# Designing a minibinder against a cupin domain-containing protein from Actinomycetes

Target sequence: MSDENTGSTGEIQLDNGVFRVTRWTIQPNGVIPMHKHEYEYVVIPMVTDAMHVRNSDGTSIVADLEAGVSYTRAAGSEHEVSNPDGTDDIVFVEVERL

Starting binder sequence: QVELSPSQEHLLRQVRLIIAYLERNGRDATRYRALLAEMEAYRENGTPAEVKIAFKAARKRFHALIAADGLREALQELRQQ

A model of the two together, with the target as the first chain:
């Protein structure tokens, strides 16, 4: 599940047809390239950090991550996520409700 | 002084928002002001590499203070203004 030269890795931990759980790691200066979320999902940060989110409409935000403090996202978002000024990996788990 | 990235600017803004919120409500902002002063000193006197390290540490300290002071909801509302 990793893309060449992106500096990010997605490891599917389980997929039982109801939930798909993926652990994402974004190295310093790494990116999860533009992708669309087809399903509603929960984000579970594993570290306290901030990541840069660029939406398909060209807008950008800084998303705050606090270790162990989960949040949800609706289906349909399309964005790129990066770690442009990090000294450490960004790590979070996504739980999709298929 | 070091030019900050968007995520570093975002952190500074949040620290300043919390300080203003606390002082407007007559509450003690001493620890947040100390954090802000440390961040600004690194921005003014440090290298870009030192600023990255310092701001990562500051982010962790900031969120620990927010949690300890029960300010998570207040911070979320302030971000939206």
């Amino acid at each position: 599940m990793s893309d060449e030269n992106t500096g990010s890795t997605g490891e599917i931990q389980l997929d039982n047809g109801v939930f798909r759980v993926t652990r994402w790691t974004i190295q310093p200066n790494g990116v999860i390239p533009m992708h669309k979320h087809e399903y509603e999902y929960v984000v579970i940060p594993m570290v306290t950090d901030a990541m840069h989110v660029r939406n398909s409409d060209g807008t950008s935000i800084v998303a705050d991550l606090e270790a162990g403090v989960s949040y949800t996202r609706a289906a349909g978002s399309e964005h790129e996520v990066s770690n442009p000024d990090g000294t450490d990996d960004i790590v979070f788990v996504e739980v999709e409700r298929l | 002084q070091v030019e900050l990235s968007p995520s570093q600017e975002h952190l500074l803004r949040q620290v300043r928002l919390i300080i203003a919120y606390l002082e407007r409500n007559g509450r003690d902002a001493t620890r947040y002001r100390a954090l802000l002063a440390e961040m600004e000193a690194y921005r003014e006197n440090g290298t870009p590499a030192e600023v990255k390290i310092a701001f990562k540490a500051a982010r962790k300290r900031f969120h620990a203070l927010i949690a300890a002071d029960g300010l998570r909801e207040a911070l979320q509302e302030l971000r939206q203004q």

All structures and outcomes here come from computer prediction, and none is an experimental measurement.

## S5L

Binder residue S5, in the loop before helix 1, forms a hydrogen bond with target D85. The first variant replaces it with leucine.

The calculation is essentially indifferent to this substitution. L5 rests against D85, so a nonpolar contact takes the place of the hydrogen bond, apparently in an even trade. The starting design remains the current lead.

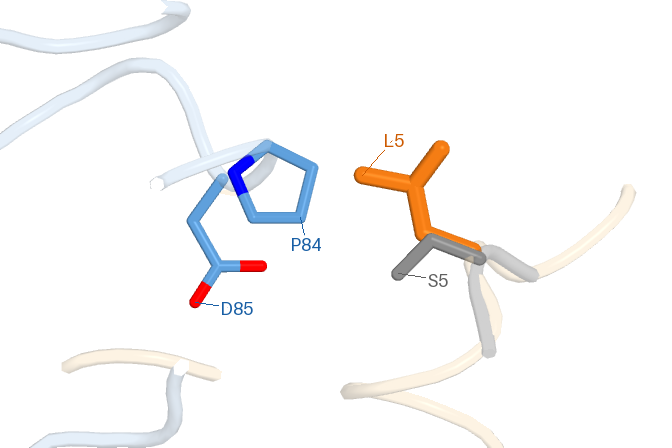
S5L beside target P84 and D85, with the old side chain in gray, the new one in orange and target residues in blue. The close-ups each come from a single predicted structure, whose polar contacts are dashed; the text counts only contacts that most of the models share.

## S7I

S7, in helix 1 of the binder, also forms a hydrogen bond with target D85. Here it becomes isoleucine.

This substitution is favored by the calculation, and the variant becomes the current lead. I7 lies against target strand residues A50, M51 and V62 and loop residues P84 and D85. Covering this largely nonpolar patch probably outweighs both the lost hydrogen bond and the loss of a salt bridge between binder R59 and target D49.

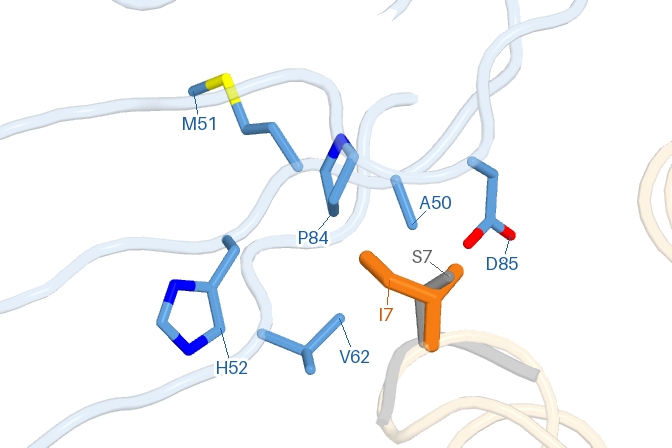
S7I with target A50, M51, H52, V62, P84 and D85.

## Q14M and R79K

Two binder residues that meet target D64 change together. Q14 in helix 1 forms a hydrogen bond with this aspartate, while R79 in helix 4 lies against it and makes a salt bridge.

The calculation favors the pair, and both substitutions enter the current lead. M14 now rests against D64 and K79 preserves the salt bridge, while binder I7 loses contact with target D85. Methionine may shelter the ion pair from water, but this comparison cannot divide the credit.

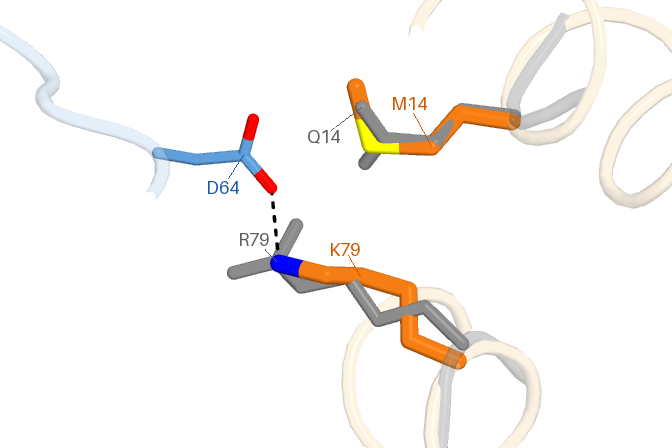
Q14M and R79K around target D64.

## A67N and R72I

Binder A67, in helix 3, only grazes target E66, whereas R72 in helix 4 forms a salt bridge with it. They become asparagine and isoleucine, respectively.

The variant is strongly disfavored, and neither substitution is kept. N67 finds no lasting partner, and I72 leans on target V69. Binder H63 gains a hydrogen bond to E66, while binder K60 leaves target T48. Removing the positive charge beside E66 is a plausible cost, though the two substitutions are not separated.

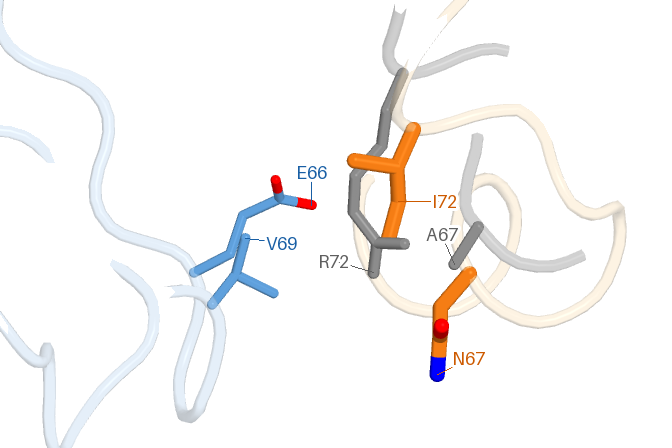
A67N and R72I near target E66 and V69.

## K79R

Binder K79 forms a salt bridge with target D64. This variant restores the original arginine while retaining M14.

The calculation disfavors the reversal by a wide margin, so lysine stays. R79 still makes the salt bridge, and the contacts therefore do not explain the difference. The comparison does show that lysine matters when M14 is present: two side chains of the same charge need not be interchangeable.

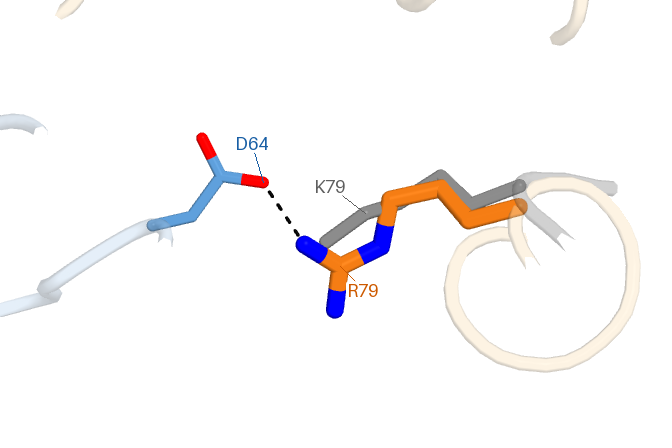
K79R beside target D64.

## M14R, K60Y and K79Y

In the current lead, M14 rests against target D64, K60 in helix 3 touches target T48, and K79 pairs with the charge of D64. Position 14 becomes arginine and the other two become tyrosine.

Together these substitutions are heavily disfavored, and the current lead stands. R14 takes over the salt bridge to D64, Y60 touches T48 and hydrogen bonds to its backbone, and Y79 merely brushes target V62. Elsewhere, binder K52 loses contact with target D85, and binder R59 with target A50. A charge supplied from position 14 may be a poor replacement for K79, but any of the three changes could contribute.

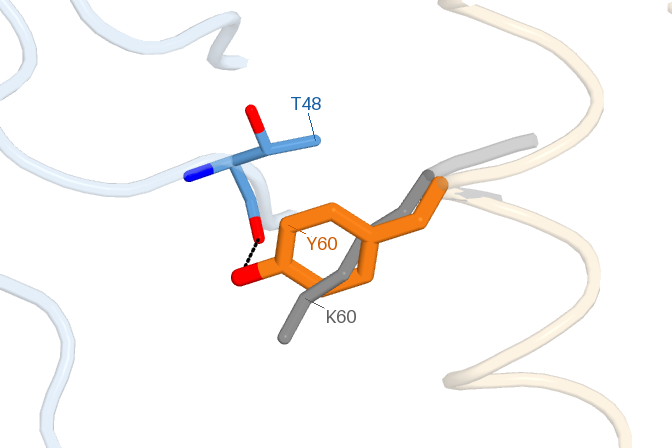
K60Y beside target T48.

## K79Q

Binder K79, the salt-bridge partner of target D64, is now replaced by glutamine, which is polar but uncharged.

Glutamine is disfavored by the calculation and is not adopted. Q79 makes no persistent contact with the target. Binder H10 loses its hydrogen bond to D64, while binder H63 gains both a contact and a hydrogen bond there. The missing ion pair may contribute, but charge cannot be the whole explanation, since arginine keeps the salt bridge and incurs a larger penalty.

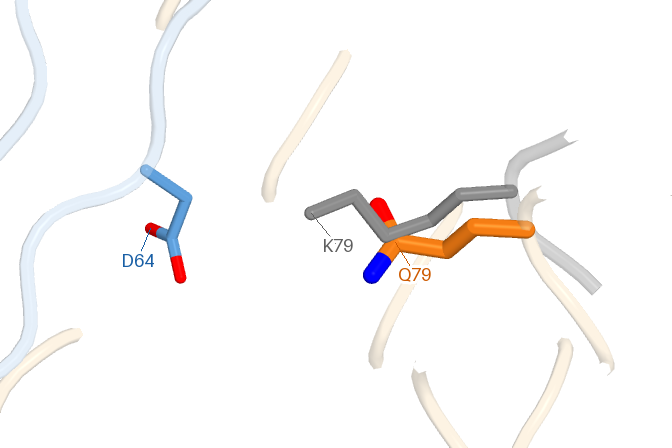
K79Q beside target D64.

## E3K, K60R and K79Q

Binder E3, in the opening loop, has no stable target partner. Its change to lysine is combined with arginine in place of K60, which touches target T48, and glutamine in place of K79, which pairs with target D64.

The calculation strongly disfavors this combination, and all three are discarded. K3 remains unengaged, while R60 keeps the T48 contact and adds a salt bridge to target D88. Q79 again has no lasting partner, and the hydrogen bond to D64 again passes from binder H10 to H63. K79Q probably explains part of the decline, but the contacts do not show why this variant falls further.

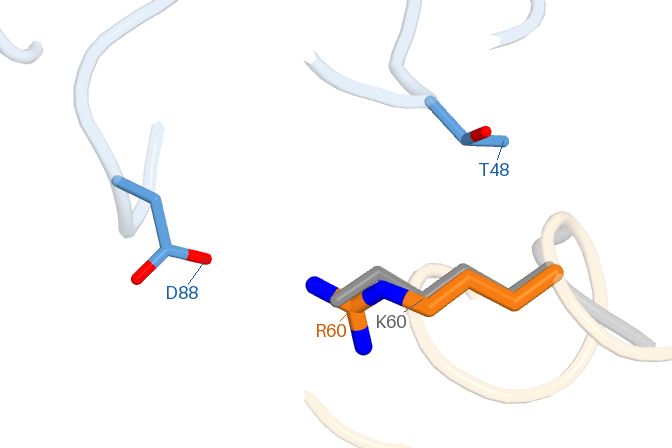
K60R with target T48 and D88.

## K56H and R72Y

Two binder salt bridges are involved here: K56 in helix 3 pairs with target D49, and R72 with target E66. Histidine and tyrosine take their respective places.

This variant is sharply disfavored, leaving the current lead unchanged. H56 touches target T87 and D88 and hydrogen bonds to the latter, while Y72 lies against target E66 and V69. Binder K60 gains a salt bridge to D88, but binder K52 leaves target D85 and T87, and binder R59 loses a salt bridge it had acquired with target D64. The new contacts seem not to compensate for the lost charge pairing on this acidic surface.

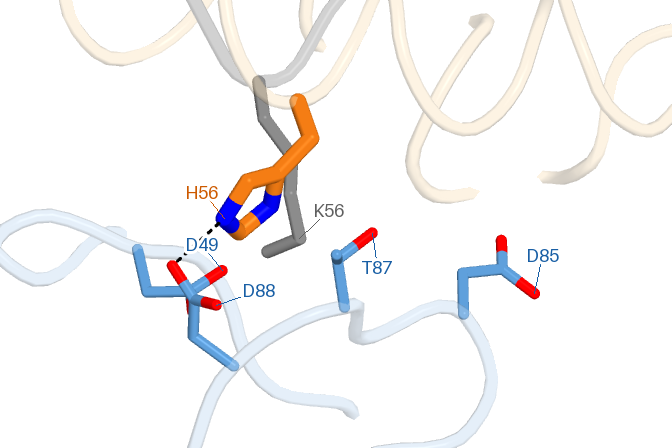
K56H with target D49, D85, T87 and D88.

## R59Y, R72E and K79R

Binder R59, in helix 3, rests against target D49 and A50 and forms a salt bridge with D64. It becomes tyrosine, while R72, paired with target E66, becomes glutamate, and K79, paired with D64, becomes arginine.

Strongly disfavored by the calculation, the variant is set aside. Y59 touches target T48, D49 and A50, with hydrogen bonds to the D49 backbone and to D64. R79 retains its salt bridge, but E72 has no lasting contact, as might be expected for an acid placed near E66. Because K79R alone carries a large penalty, the tyrosine's own effect is unknown.

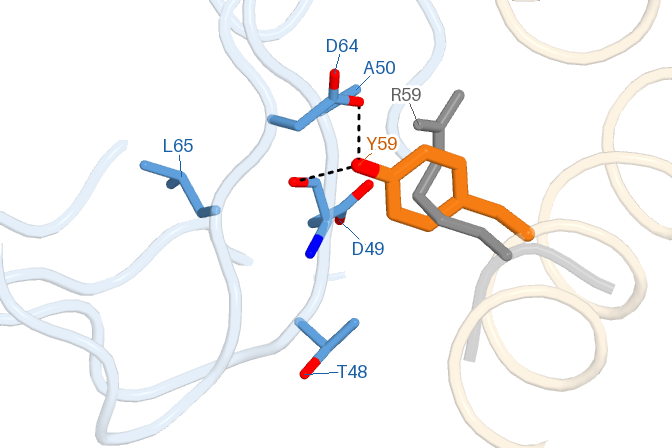
R59Y with target T48, D49, A50, D64 and L65.

## R72A

Binder R72, which forms a salt bridge with target E66, is shortened to alanine with no accompanying substitution.

The calculation disfavors this heavily, and arginine is retained. A72 no longer engages the target, and binder K52 loses its contact with target T87. This variant isolates position 72 and suggests that the E66 salt bridge is important, consistent with the results for variants carrying isoleucine, tyrosine or glutamate there.

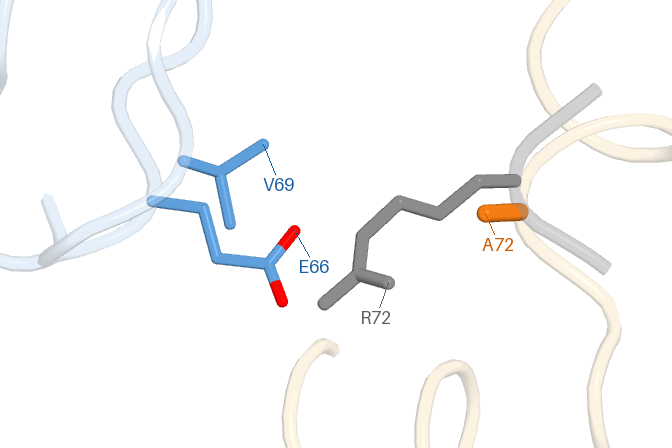
R72A near target E66 and V69.

## I7S

Binder I7 covers target A50, M51, V62 and P84. This substitution returns it to the original serine.

Serine is strongly disfavored, so I7 stays in the current lead. S7 recovers its hydrogen bond to target D85 but gives up the nonpolar patch. The comparison now agrees in both directions, supporting the inference that burying this surface is worth more than the polar contact.

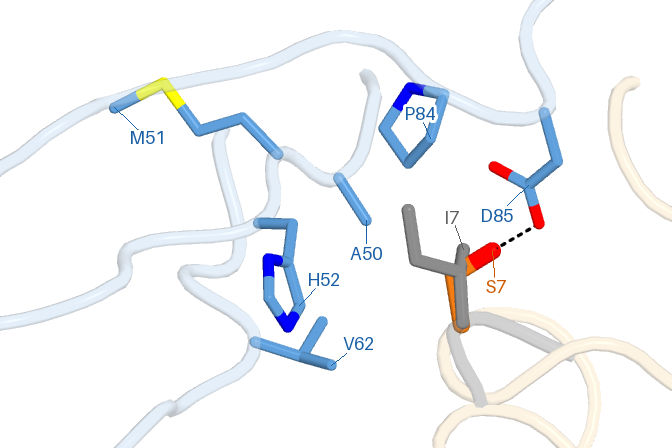
I7S with target A50, M51, H52, V62, P84 and D85.

## K60R

Binder K60 touches target T48. Its replacement by arginine is now tested alone.

The variant is neither favored nor disfavored, and the current lead keeps lysine. R60 preserves the T48 contact and adds a salt bridge to target D88. That ion pair may gain little over leaving both charges in water, so an extra contact need not improve predicted binding.

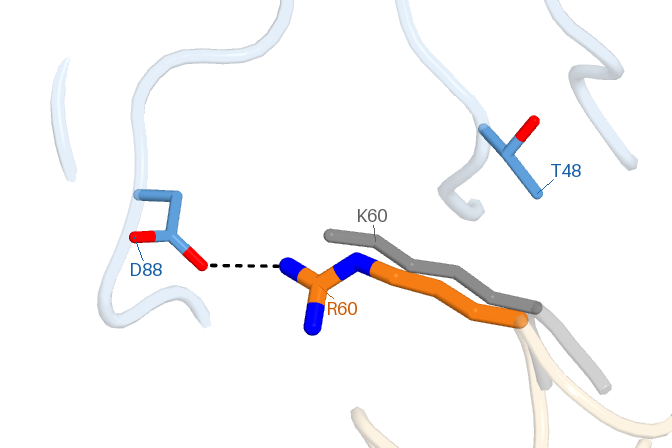
K60R with target T48 and D88.

## K52A, K56T and A58I

All three positions lie in binder helix 3. K52 rests against target D85 and T87, K56 forms a salt bridge with target D49, and A58 has no regular contact with the target.

The calculation favors the three together, and they pass into the current lead. A52 only skims D85 and T87, T56 hydrogen bonds to T87, and I58 stays out of the interface. Binder I7 now also reaches target H52, and binder K60 gains a hydrogen bond to the target T48 backbone and a salt bridge to D88. Binder R59 loses its salt bridge to target D64. Shorter side chains may let the helix settle against the target loop, and I58 may support the binder's fold, but no substitution can be credited individually.

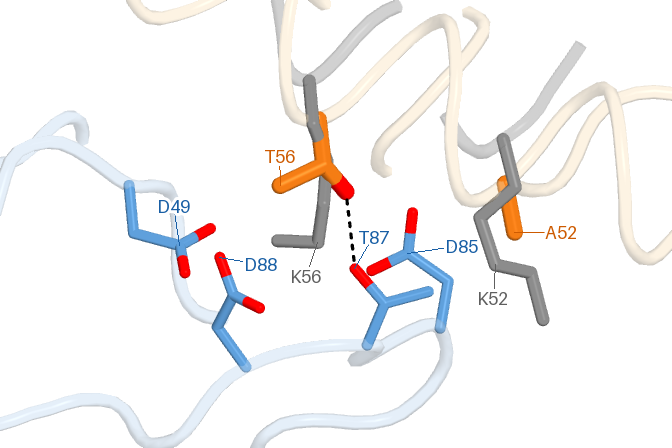
K52A and K56T with target D49, D85, T87 and D88.

## I7L, H10Y and K60R

Binder I7 now touches target A50, M51, H52, V62, P84 and D85. H10, also in helix 1, lies against V62 and hydrogen bonds to target D64, while K60 engages target T48 and D88. They become leucine, tyrosine and arginine, respectively.

This set is strongly disfavored by the calculation, and none of it is carried forward. The prediction yields no reliable binding arrangement, so new contacts cannot be described. Since K60R was neutral in the previous lead, suspicion falls on helix 1, where the different branching of leucine or the bulk of tyrosine could spoil the fit.

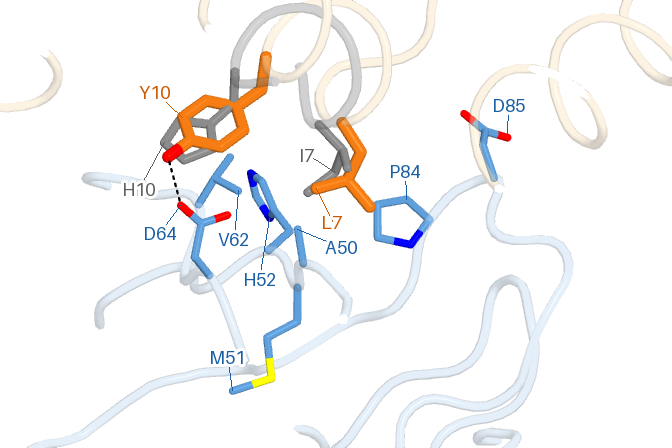
I7L and H10Y with target A50, M51, H52, V62, D64, P84 and D85.

## P6L

Binder P6, near the start of helix 1, makes only glancing contact with target V62. It is changed to leucine.

The calculation shows no clear preference, and proline remains. L6 sits more fully against V62, but binder S5 loses its hydrogen bond to target D85. The gain and loss may roughly cancel.

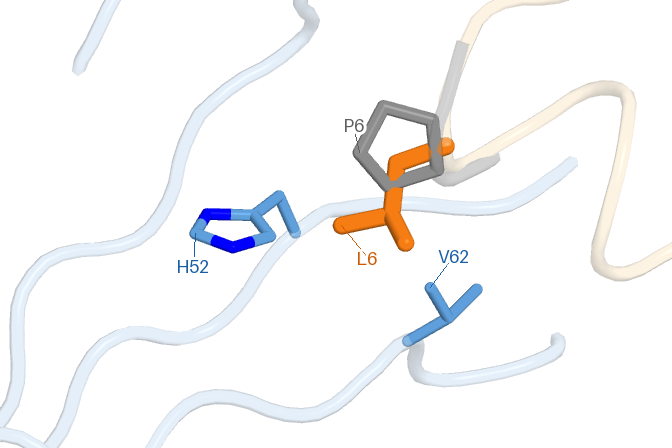
P6L near target H52 and V62.

## A49E and I53K

In binder helix 3, A49 has no lasting target contact and I53 just brushes target T87. They become glutamate and lysine, respectively.

The outcome is essentially unchanged, so the current lead is kept. E49 remains unengaged and K53 still only brushes T87. Both positions probably face enough solvent to accommodate a charge.

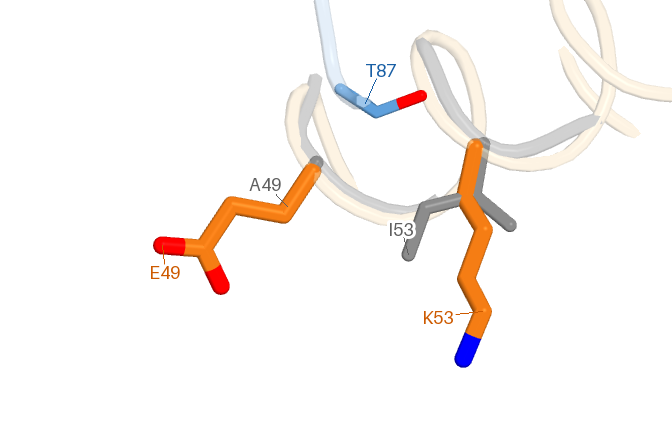
A49E and I53K near target T87.

## The resulting design

The best design overall carries S7I, Q14M, K52A, K56T, A58I and R79K. The calculation strongly favors it over the starting binder and predicts its interface with confidence.

Final binder sequence: QVELSPIQEHLLRMVRLIIAYLERNGRDATRYRALLAEMEAYRENGTPAEVAIAFTAIRKRFHALIAADGLREALQELKQQ

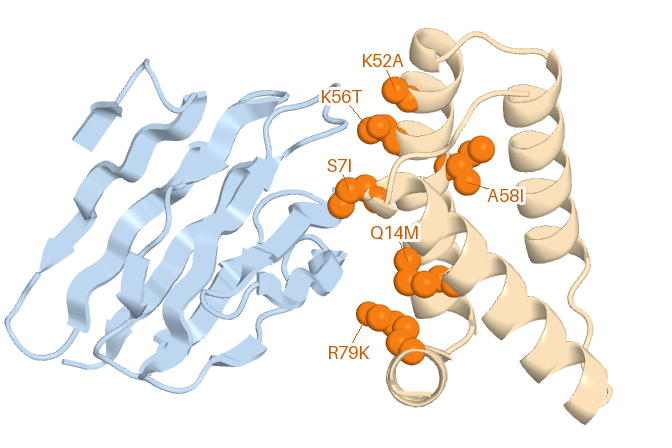
The whole final complex, with the target in pale blue, the binder in pale orange and side chains that differ from the start as orange spheres.

## What this target wants from a binder

The predictions favor a nonpolar anchor supported by well-placed positive charges. Binder position 7 provides the anchor, with isoleucine covering the patch around target A50, M51, V62 and P84. Arginine at 72 pairs with target E66, and lysine at 79 with target D64. Binder M14, H10 and H63 also meet D64, although their individual contributions are not established.

Along binder helix 3, the calculation favors small residues at 52 and 56 in combination with I58, with T56 hydrogen bonding to target T87. R59 lies against target D49 and A50, and position 60 reaches target T48 and D88, with lysine and arginine performing alike when compared directly. Binder positions 5, 6, 49 and 53 tolerate the substitutions tested without benefiting from them.

The predictions argue against serine at 7, removing the positive charge at 72, and replacing K79, even with arginine. They also caution against changing I7 and H10 together, since the variant that does so has no dependable predicted binding arrangement.